Interface edits in an antibody Fv modelled against a Pseudomonas MarR regulator

The antibody Fv covered a patch of helices, strands and connecting loops on its target, a MarR family transcriptional regulator from Pseudomonas. The light chain lay mainly over the helices, while the heavy chain reached across to the strands. All structures were computed, and each binding outcome was a prediction from the modelled interface rather than a measurement.

Target sequence: MEAFFFGYQAFTAKADEMLERRGLSRVHQRIVFFIGRYPDLSVKELLDRLGVSKQALNMPLRQLTEMGLVQGVASPTDKRKRLLCLTPDGTSLEESLRREQVKLLQKAFAQAGEAAVDGWMAVNRALGDSRQA

Starting design: VH: EVQLQESGPSLVKPSQTLSLTCSVTGDSSNTKFFSWIRKFPGNKLEYMGYIYNNEGTYYHPSLKSRISITRDTSKNQYYLQLNSVTTEDTATYYCASALLEVWGAGTTVTVSS VL: DIVLTQSPATLSVTPGDSVSLSCRASQSIDEELHWYQQKSHESPRLLIKYADDLESGIPSRFSGSGSGTDFTLSINSVETEDFGMYFCQQAWTAPYTFGGGTKLEIK

Here is the predicted structure of the unmutated complex.
Amino acid sequence: MEAFFFGYQAFTAKADEMLERRGLSRVHQRIVFFIGRYPDLSVKELLDRLGVSKQALNMPLRQLTEMGLVQGVASPTDKRKRLLCLTPDGTSLEESLRREQVKLLQKAFAQAGEAAVDGWMAVNRALGDSRQA
Amino acid sequence: EVQLQESGPSLVKPSQTLSLTCSVTGDSSNTKFFSWIRKFPGNKLEYMGYIYNNEGTYYHPSLKSRISITRDTSKNQYYLQLNSVTTEDTATYYCASALLEVWGAGTTVTVSS
Amino acid sequence: DIVLTQSPATLSVTPGDSVSLSCRASQSIDEELHWYQQKSHESPRLLIKYADDLESGIPSRFSGSGSGTDFTLSINSVETEDFGMYFCQQAWTAPYTFGGGTKLEIK
């Protein structure tokens, strides 16, 4: 239990600092991650992937839009439908956060060895699947 | 890999509209937006703006009243239009992919009477 | 706008020398600083993303460092094909801005 807790703190520490300097939090990171990963994502689809209520999404999404990190545009096939995309600012932020977390993992993987990485992946897949009922 | 090629006139008169085309070839499936950048005499680079695949745009505030960036998805082409040009718009114009990872060859435009 | 100040404006060296090029930002941009090379009559070529991530296909003699306001591009053992202009670019916030460039030339 302790190792998982301290591993998670280490994993998030640099990203949390980077987010704080922009006045953002982990919820904003999750939003930009999914918008960047899934092009042409509607607000409804974003809610489904985040697994949060509309109320929990409204303020963070508005903040990202006002800061120029996210934008909504009309769907080319249905102009009443708004699709979300990252701006170049939002893309740069998402990539910079992710690269710091990847660098930490790569260093830990190199230290732990290939068998440990395979085990870590298997454990995390098992945990993730138990949430998907 | 994506490849970019600019085309358009090399000479434009003051007060006219500058129109350039960026033709995109190769594998652009992972590229979500395209940018226009220009390089002035004296090696000064200016980011002009971008357009997303879904036609969302951004324009540099100093150009916002005169610039338009558009696309034609069927031709895989992106367009720059700059209205009411002056001699100060003389530059080499580039299109670039995403966060400026890949640049076109550039096209030099002179604005002169 | 975020101003990027590159120094020196010109750096004259002999092939085999190791050099450092400076880029200073007018405000903190964390690590959101990219480096480009531009040779005569060519388009800019991305060398380094996010201050220190070497772009694929770029020789390992290139490296970057820095965070916040002070950034450095280093070339270990300059080769003849390295001469040209070098630009830094901030990706912190639009409008994105570029430094004035450093010309790397043969002594």

Numbering runs sequentially along each chain. Binder residues are marked heavy or light, and unmarked residues belong to the target. Each round edited the parent, the best design up to that point.

Round 1 made heavy L99S/light Y50L. Binding-wise, the variant was predicted to be impaired. Heavy L99 had rested against P88, T91 and S92, while light Y50 had lain along S92, E95, S96 and R99 and hydrogen-bonded to E95. The smaller replacements may have left this helix poorly covered, but the variant could not be placed reliably on the target, so its contacts were unknown. The starting design remained the parent.

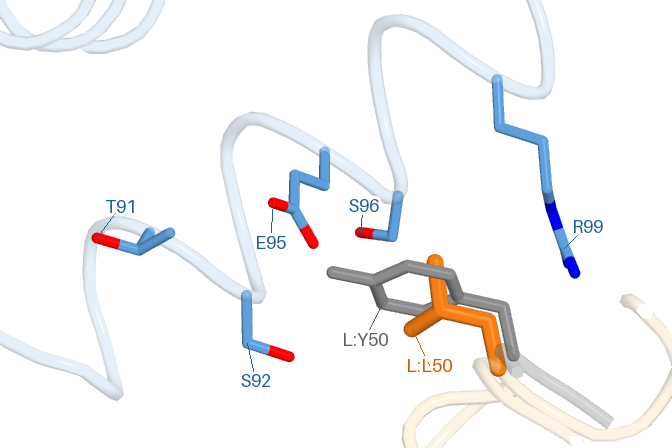
Light Y50L is shown near S92, E95 and R99, with the old side chain gray, the new one orange and target residues blue. Dashes in these pictures mark polar contacts in a single prediction; the discussion ignores those that don't recur across predictions.

Round 2 made light D52Q, and the prediction, in a word, was neutral. The aspartate had formed salt bridges with R99 and K103, whereas the glutamine held no lasting contact. Nearby acids appeared to compensate, as light E31 paired with R99 and light D53 with K103. The edit was not kept.

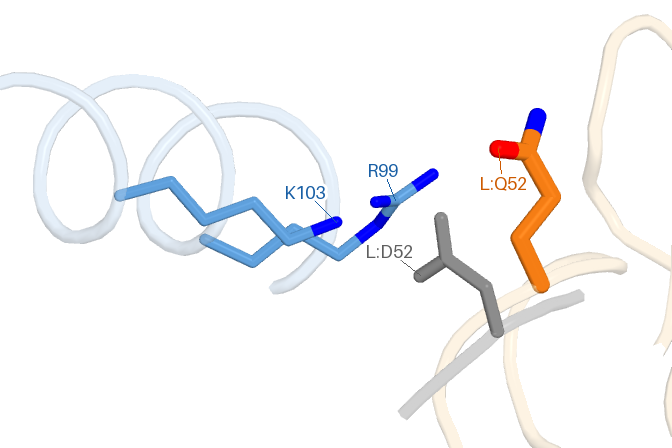
Light D52Q is shown with R99 and K103.

Round 3 tested heavy Y52Q/light D30W, which worsened predicted binding. Heavy Y52 had leaned on C85, and light D30 had formed a salt bridge with R21. Losing either the ring or the charge could have mattered, but no dependable model of the complex emerged to distinguish them. The parent was retained.

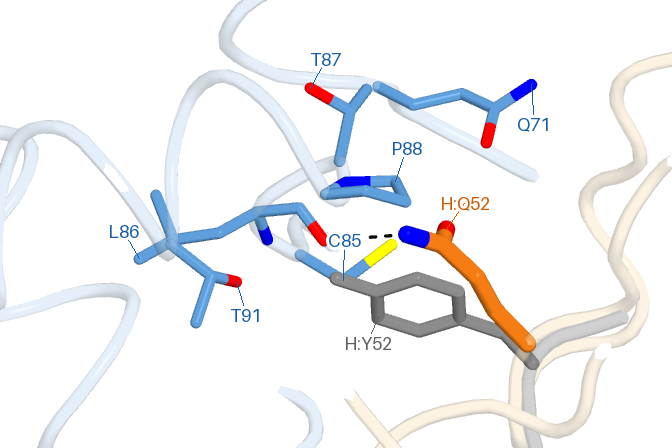
Heavy Y52Q is shown with Q71, C85 and P88.

Round 4 made light W92Y/Y96W, and modelled binding was improved. Light Y92 kept the tryptophan's packing and backbone hydrogen bond with R22. Light W96 still met P88 and hydrogen-bonded to D89, although it gave up the tyrosine's other contacts with D89. Nearby, the backbone of light A91 gained a hydrogen bond to S92, while light T93 lost its bond to D89. The exchanged rings may have seated the loop better, but the contacts did not clearly explain the gain. This variant became the parent.

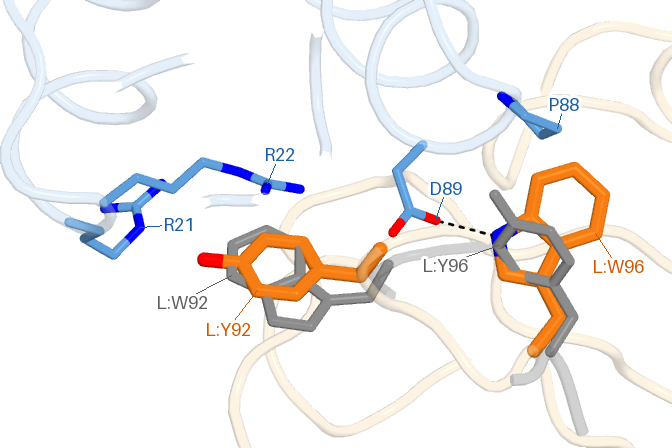
Light W92Y and Y96W are shown with R22, P88 and D89.

Round 5 made light E32Q/Y92K, whose computed effect was best summed up as neutral. Light Q32 lost the salt bridge to R22 but hydrogen-bonded to S92 and S96, and light K92 only grazed R22, where the tyrosine had packed. New packing by heavy F33 on T91 and heavy L99 on E95 may have offset these losses. Neither edit was carried forward.

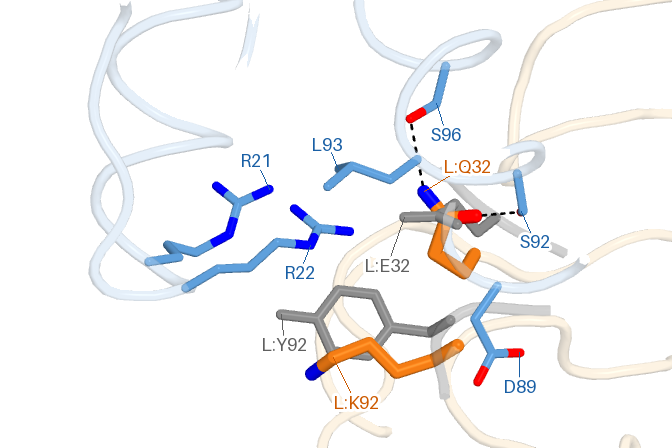
Light E32Q and Y92K are shown with R22, D89, S92 and S96.

Round 6 tested heavy F33Y/light E32N/light D53E, which improved predicted binding. Heavy F33 had touched only P88 in the parent. The tyrosine lay along L86, T87 and P88 and hydrogen-bonded to Q71 and the backbone of L86 and T87, while heavy K32 and heavy Y52 picked up D40. Light N32 lost the R22 salt bridge and made little contact, and light E53 preserved the pairing with R99. A hydroxyl able to engage exposed backbone was a plausible source of the gain, although that edit was not isolated. All three edits were kept.

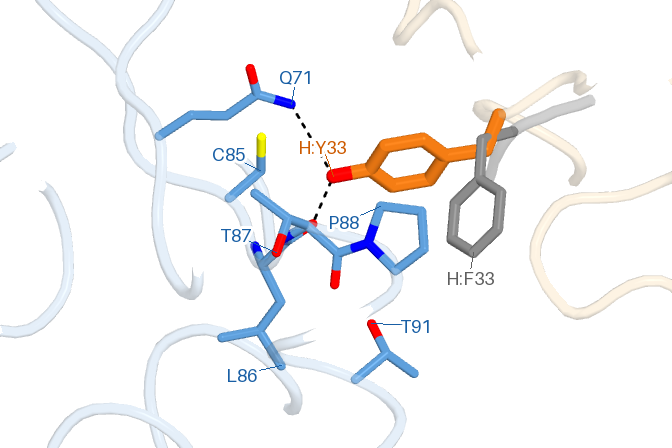
Heavy F33Y is shown with Q71, L86, T87 and P88.

Round 7 made light E31I. In predicted binding, the variant was improved. The glutamate had paired with K14 but also sat close to the like charge of E100. Isoleucine instead packed against S96 and E100, and light N32 gained a hydrogen bond to S92. Replacing repulsion with nonpolar contact apparently outweighed the lost salt bridge, and the edit entered the parent.

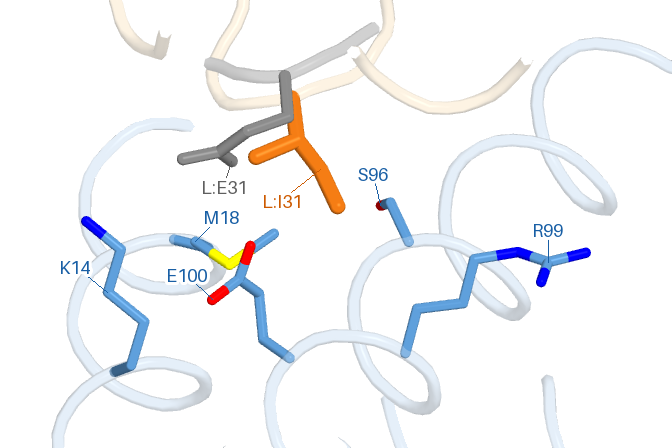
Light E31I is shown with K14, S96 and E100.

Round 8 made heavy Y50E/light D52S, and the prediction, in short, was far worse. Heavy E50 still touched P88, but heavy Y33 lost its hydrogen bonds to Q71 and L86, and heavy K32 parted from D40. Light S52 gave up the salt bridge to K103. Because removing that acid had been tolerated in round 2, albeit in another parent, the charge placed beside P88 was the likelier cause. Both edits were discarded.

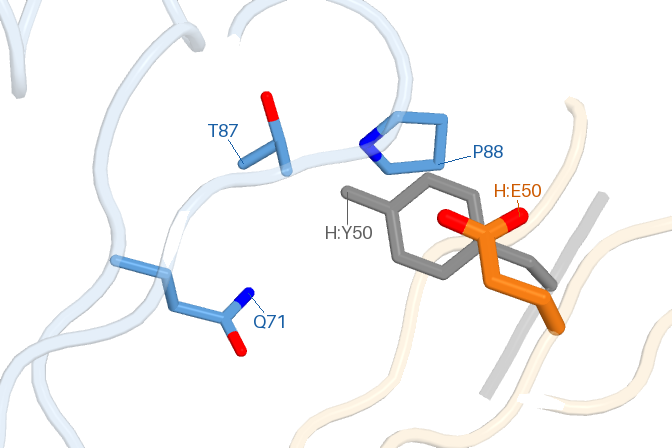
Heavy Y50E is shown with Q71, T87 and P88.

Round 9 tested heavy G56N/light Y50R/light W96M, which greatly worsened modelled binding. Heavy N56 gained a hydrogen bond to Q71. Light R50 formed a salt bridge with E95, but lost the tyrosine's packing on S96 and R99 and brought a positive charge near R99. Light M96 scarcely reached P88 and D89, which the tryptophan had engaged. The new polar contacts seemed a poor exchange for the aromatic rings, and the parent stood.

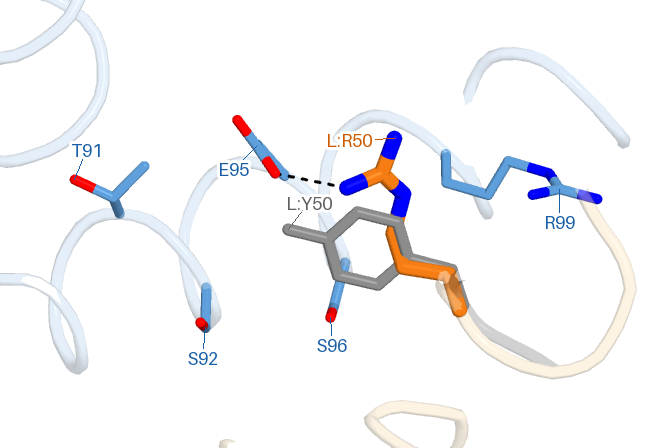
Light Y50R is shown with E95, S96 and R99.

Round 10 made light A91L/A94S. Binding-wise, the variant was computed to be improved. Light L91 kept the backbone hydrogen bond to S92 and added packing against it, while light S94 bonded to D89 through its side chain in place of its backbone. Light N32 also gained hydrogen bonds to S96 and the S92 backbone. A closer fit around S92 probably outweighed the loss of the heavy Y52 bond to D40 and of light Y50 packing on R99. Both edits were carried forward.

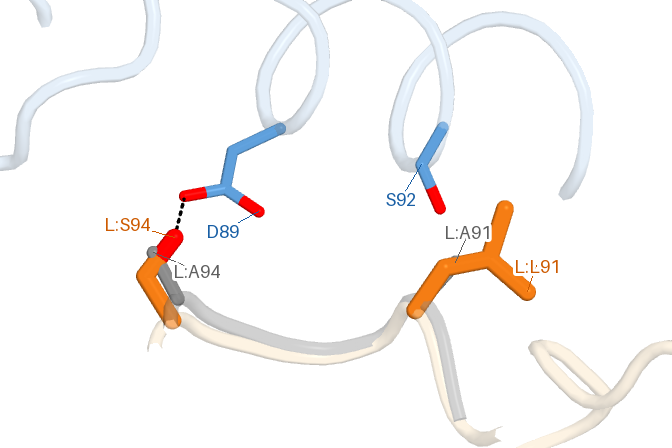
Light A91L and A94S are shown with D89 and S92.

Round 11 made light S28A/N32S/Y92R, and the word for its predicted binding was worse. Light S28 had only brushed R21, so alanine removed little contact. The short light S32 lost the asparagine's hydrogen bonds to S92 and S96, and light R92 set a positive charge against R22 while losing the backbone bond to it. Either change could have accounted for the decline, and none of the edits was kept.

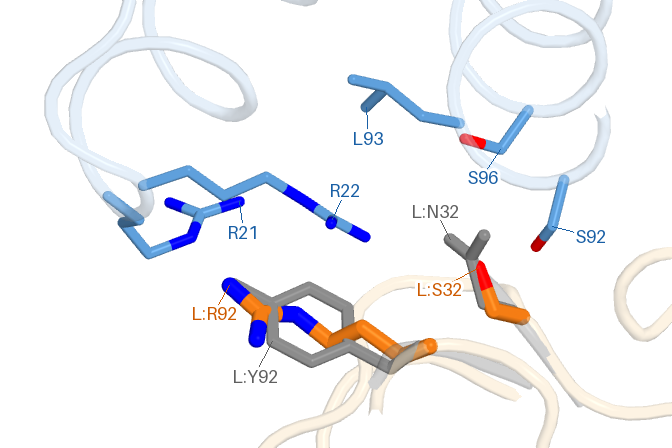
Light Y92R and N32S are shown with R22, S92 and S96.

Round 12 tested heavy Y50F/light D30G, which sharply worsened expected binding. Glycine removed the packing on M18 and the salt bridge with R21. Heavy F50 stayed against P88, yet heavy Y33 again lost its hydrogen bonds to Q71 and L86. The parallel with round 8 suggested that heavy Y50 helped position heavy Y33, although neither round changed it alone. The parent was retained.

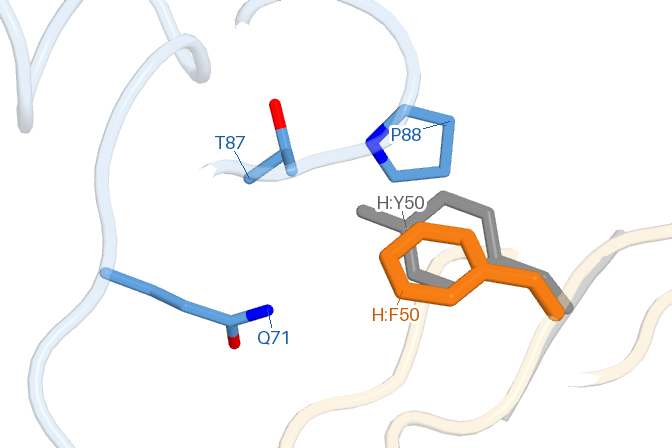
Heavy Y50F is shown with Q71, T87 and P88.

Round 13 made light I31F, and modelled binding was impaired. Isoleucine had fitted against S96, R99 and E100, whereas phenylalanine kept E100 and otherwise met M18. With glutamate also inferior here, the site appeared to suit a compact aliphatic side chain better than either an acid or a ring. Light I31 stayed.

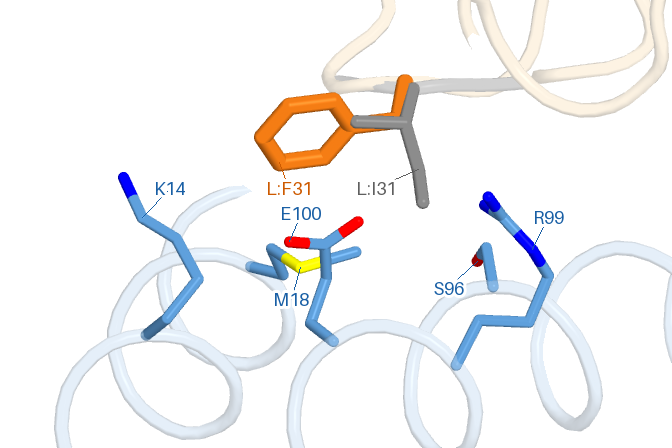
Light I31F is shown with M18, S96, R99 and E100.

Round 14 made heavy G56D/light N32Q/light Y92W, and the prediction, put briefly, was far worse. Heavy D56 only skimmed Q71 and V73, light Q32 kept the asparagine's hydrogen bonds, and light W92 held R22 while also reaching R21. Light D30 lost its packing on M18 and light I31 shifted from R99 to M18, but these modest changes did not explain so large a decline. The variant was dropped.

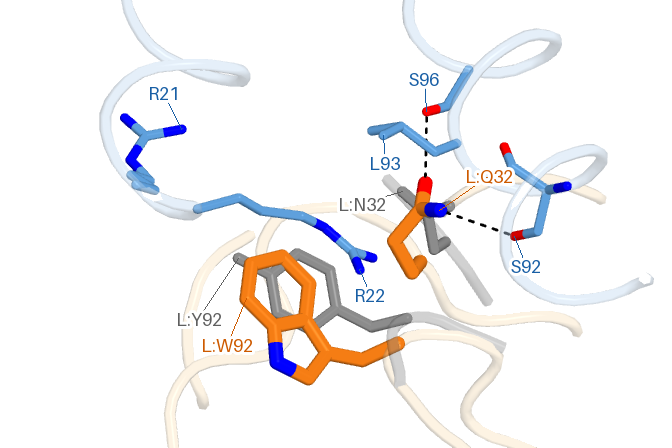
Light N32Q and Y92W are shown with R21, R22, S92 and S96.

Round 15 tested light D30N/N32E/Y92F, which weakened predicted binding. Light N30 traded the R21 salt bridge for hydrogen bonds to R21 and the M18 backbone. Light E32 gained a salt bridge to R22 and a bond to the L93 backbone, but lost those to S96 and the S92 backbone. Light F92 kept the tyrosine's contacts. The new interactions may have been worth less than those they replaced, and the parent was unchanged.

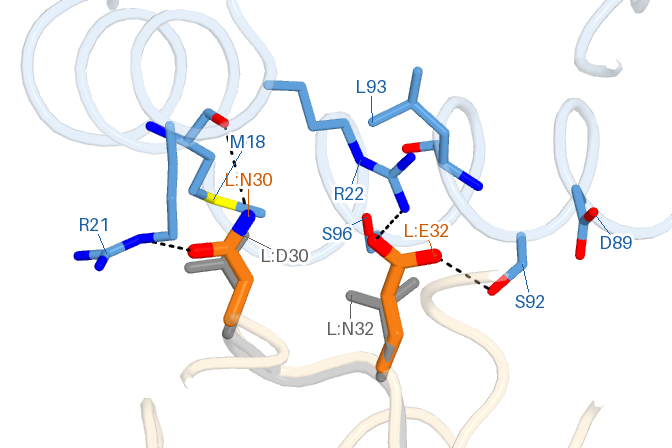
Light N32E and D30N are shown with M18, R21, R22 and S92.

Round 16 made light I31E/W96Y. In computed binding, the variant was impaired. Light E31 regained K14 but again lay near E100, and light Y96 recovered its original contacts with P88 and D89. Meanwhile, light L91 lost its packing on S92, and light N32 its bond to the S92 backbone. The result agreed with rounds 4 and 7, and neither reversion was kept.

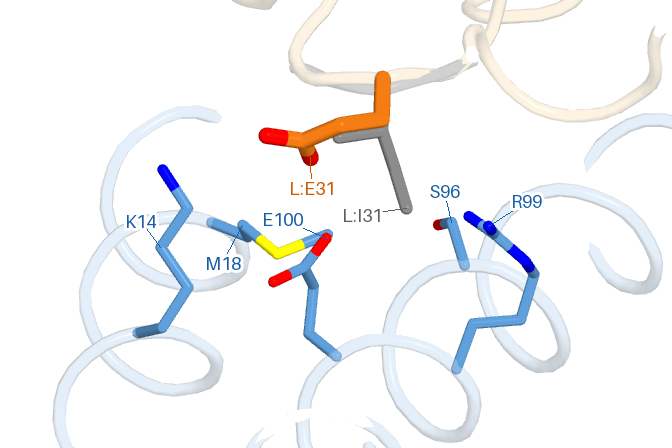
Light I31E is shown with K14, S96 and E100.

The best design overall came from round 10 and carried heavy F33Y with light E31I/E32N/D53E/A91L/W92Y/A94S/Y96W. It was predicted to bind far better than the starting design, and its interface was modelled with confidence.

Final design: VH: EVQLQESGPSLVKPSQTLSLTCSVTGDSSNTKYFSWIRKFPGNKLEYMGYIYNNEGTYYHPSLKSRISITRDTSKNQYYLQLNSVTTEDTATYYCASALLEVWGAGTTVTVSS VL: DIVLTQSPATLSVTPGDSVSLSCRASQSIDINLHWYQQKSHESPRLLIKYADELESGIPSRFSGSGSGTDFTLSINSVETEDFGMYFCQQLYTSPWTFGGGTKLEIK

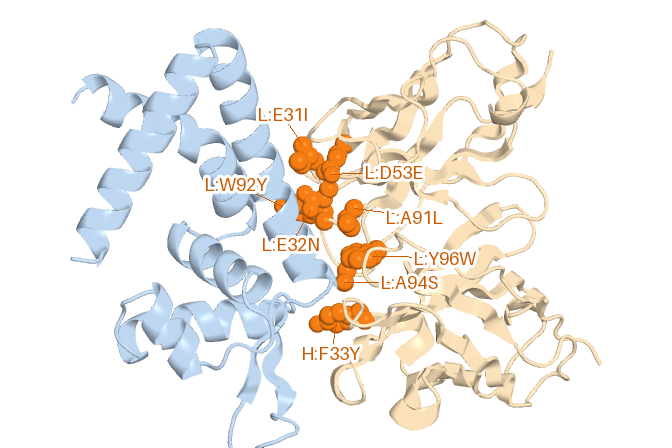
The whole final complex is shown with the target pale blue, the binder pale orange and the side chains that differ from the start as orange spheres.

The predictions favored a binder that surrounded P88 with large side chains, namely heavy Y33, heavy Y50, heavy L99 and light W96, with tyrosine at heavy 33 also bonding to Q71 and the L86 backbone. Along the adjoining helix, they favored tyrosine at light 50, aliphatic packing at light 31 and 91, and hydrogen bonds from light N32 to S92 and S96 and from light S94 to D89. The basic rim was best met by an acid at light 30 facing R21, tyrosine at light 92 against R22, and acids at light 52 and 53 near R99 and K103, although light 52 tolerated glutamine. Apart from light 31 and 52, these preferences rested on combined edits. The changes to avoid were an acid or a bulky ring at light 31, arginine beside R22 or R99, and replacement of the tyrosine at position 50 of either chain.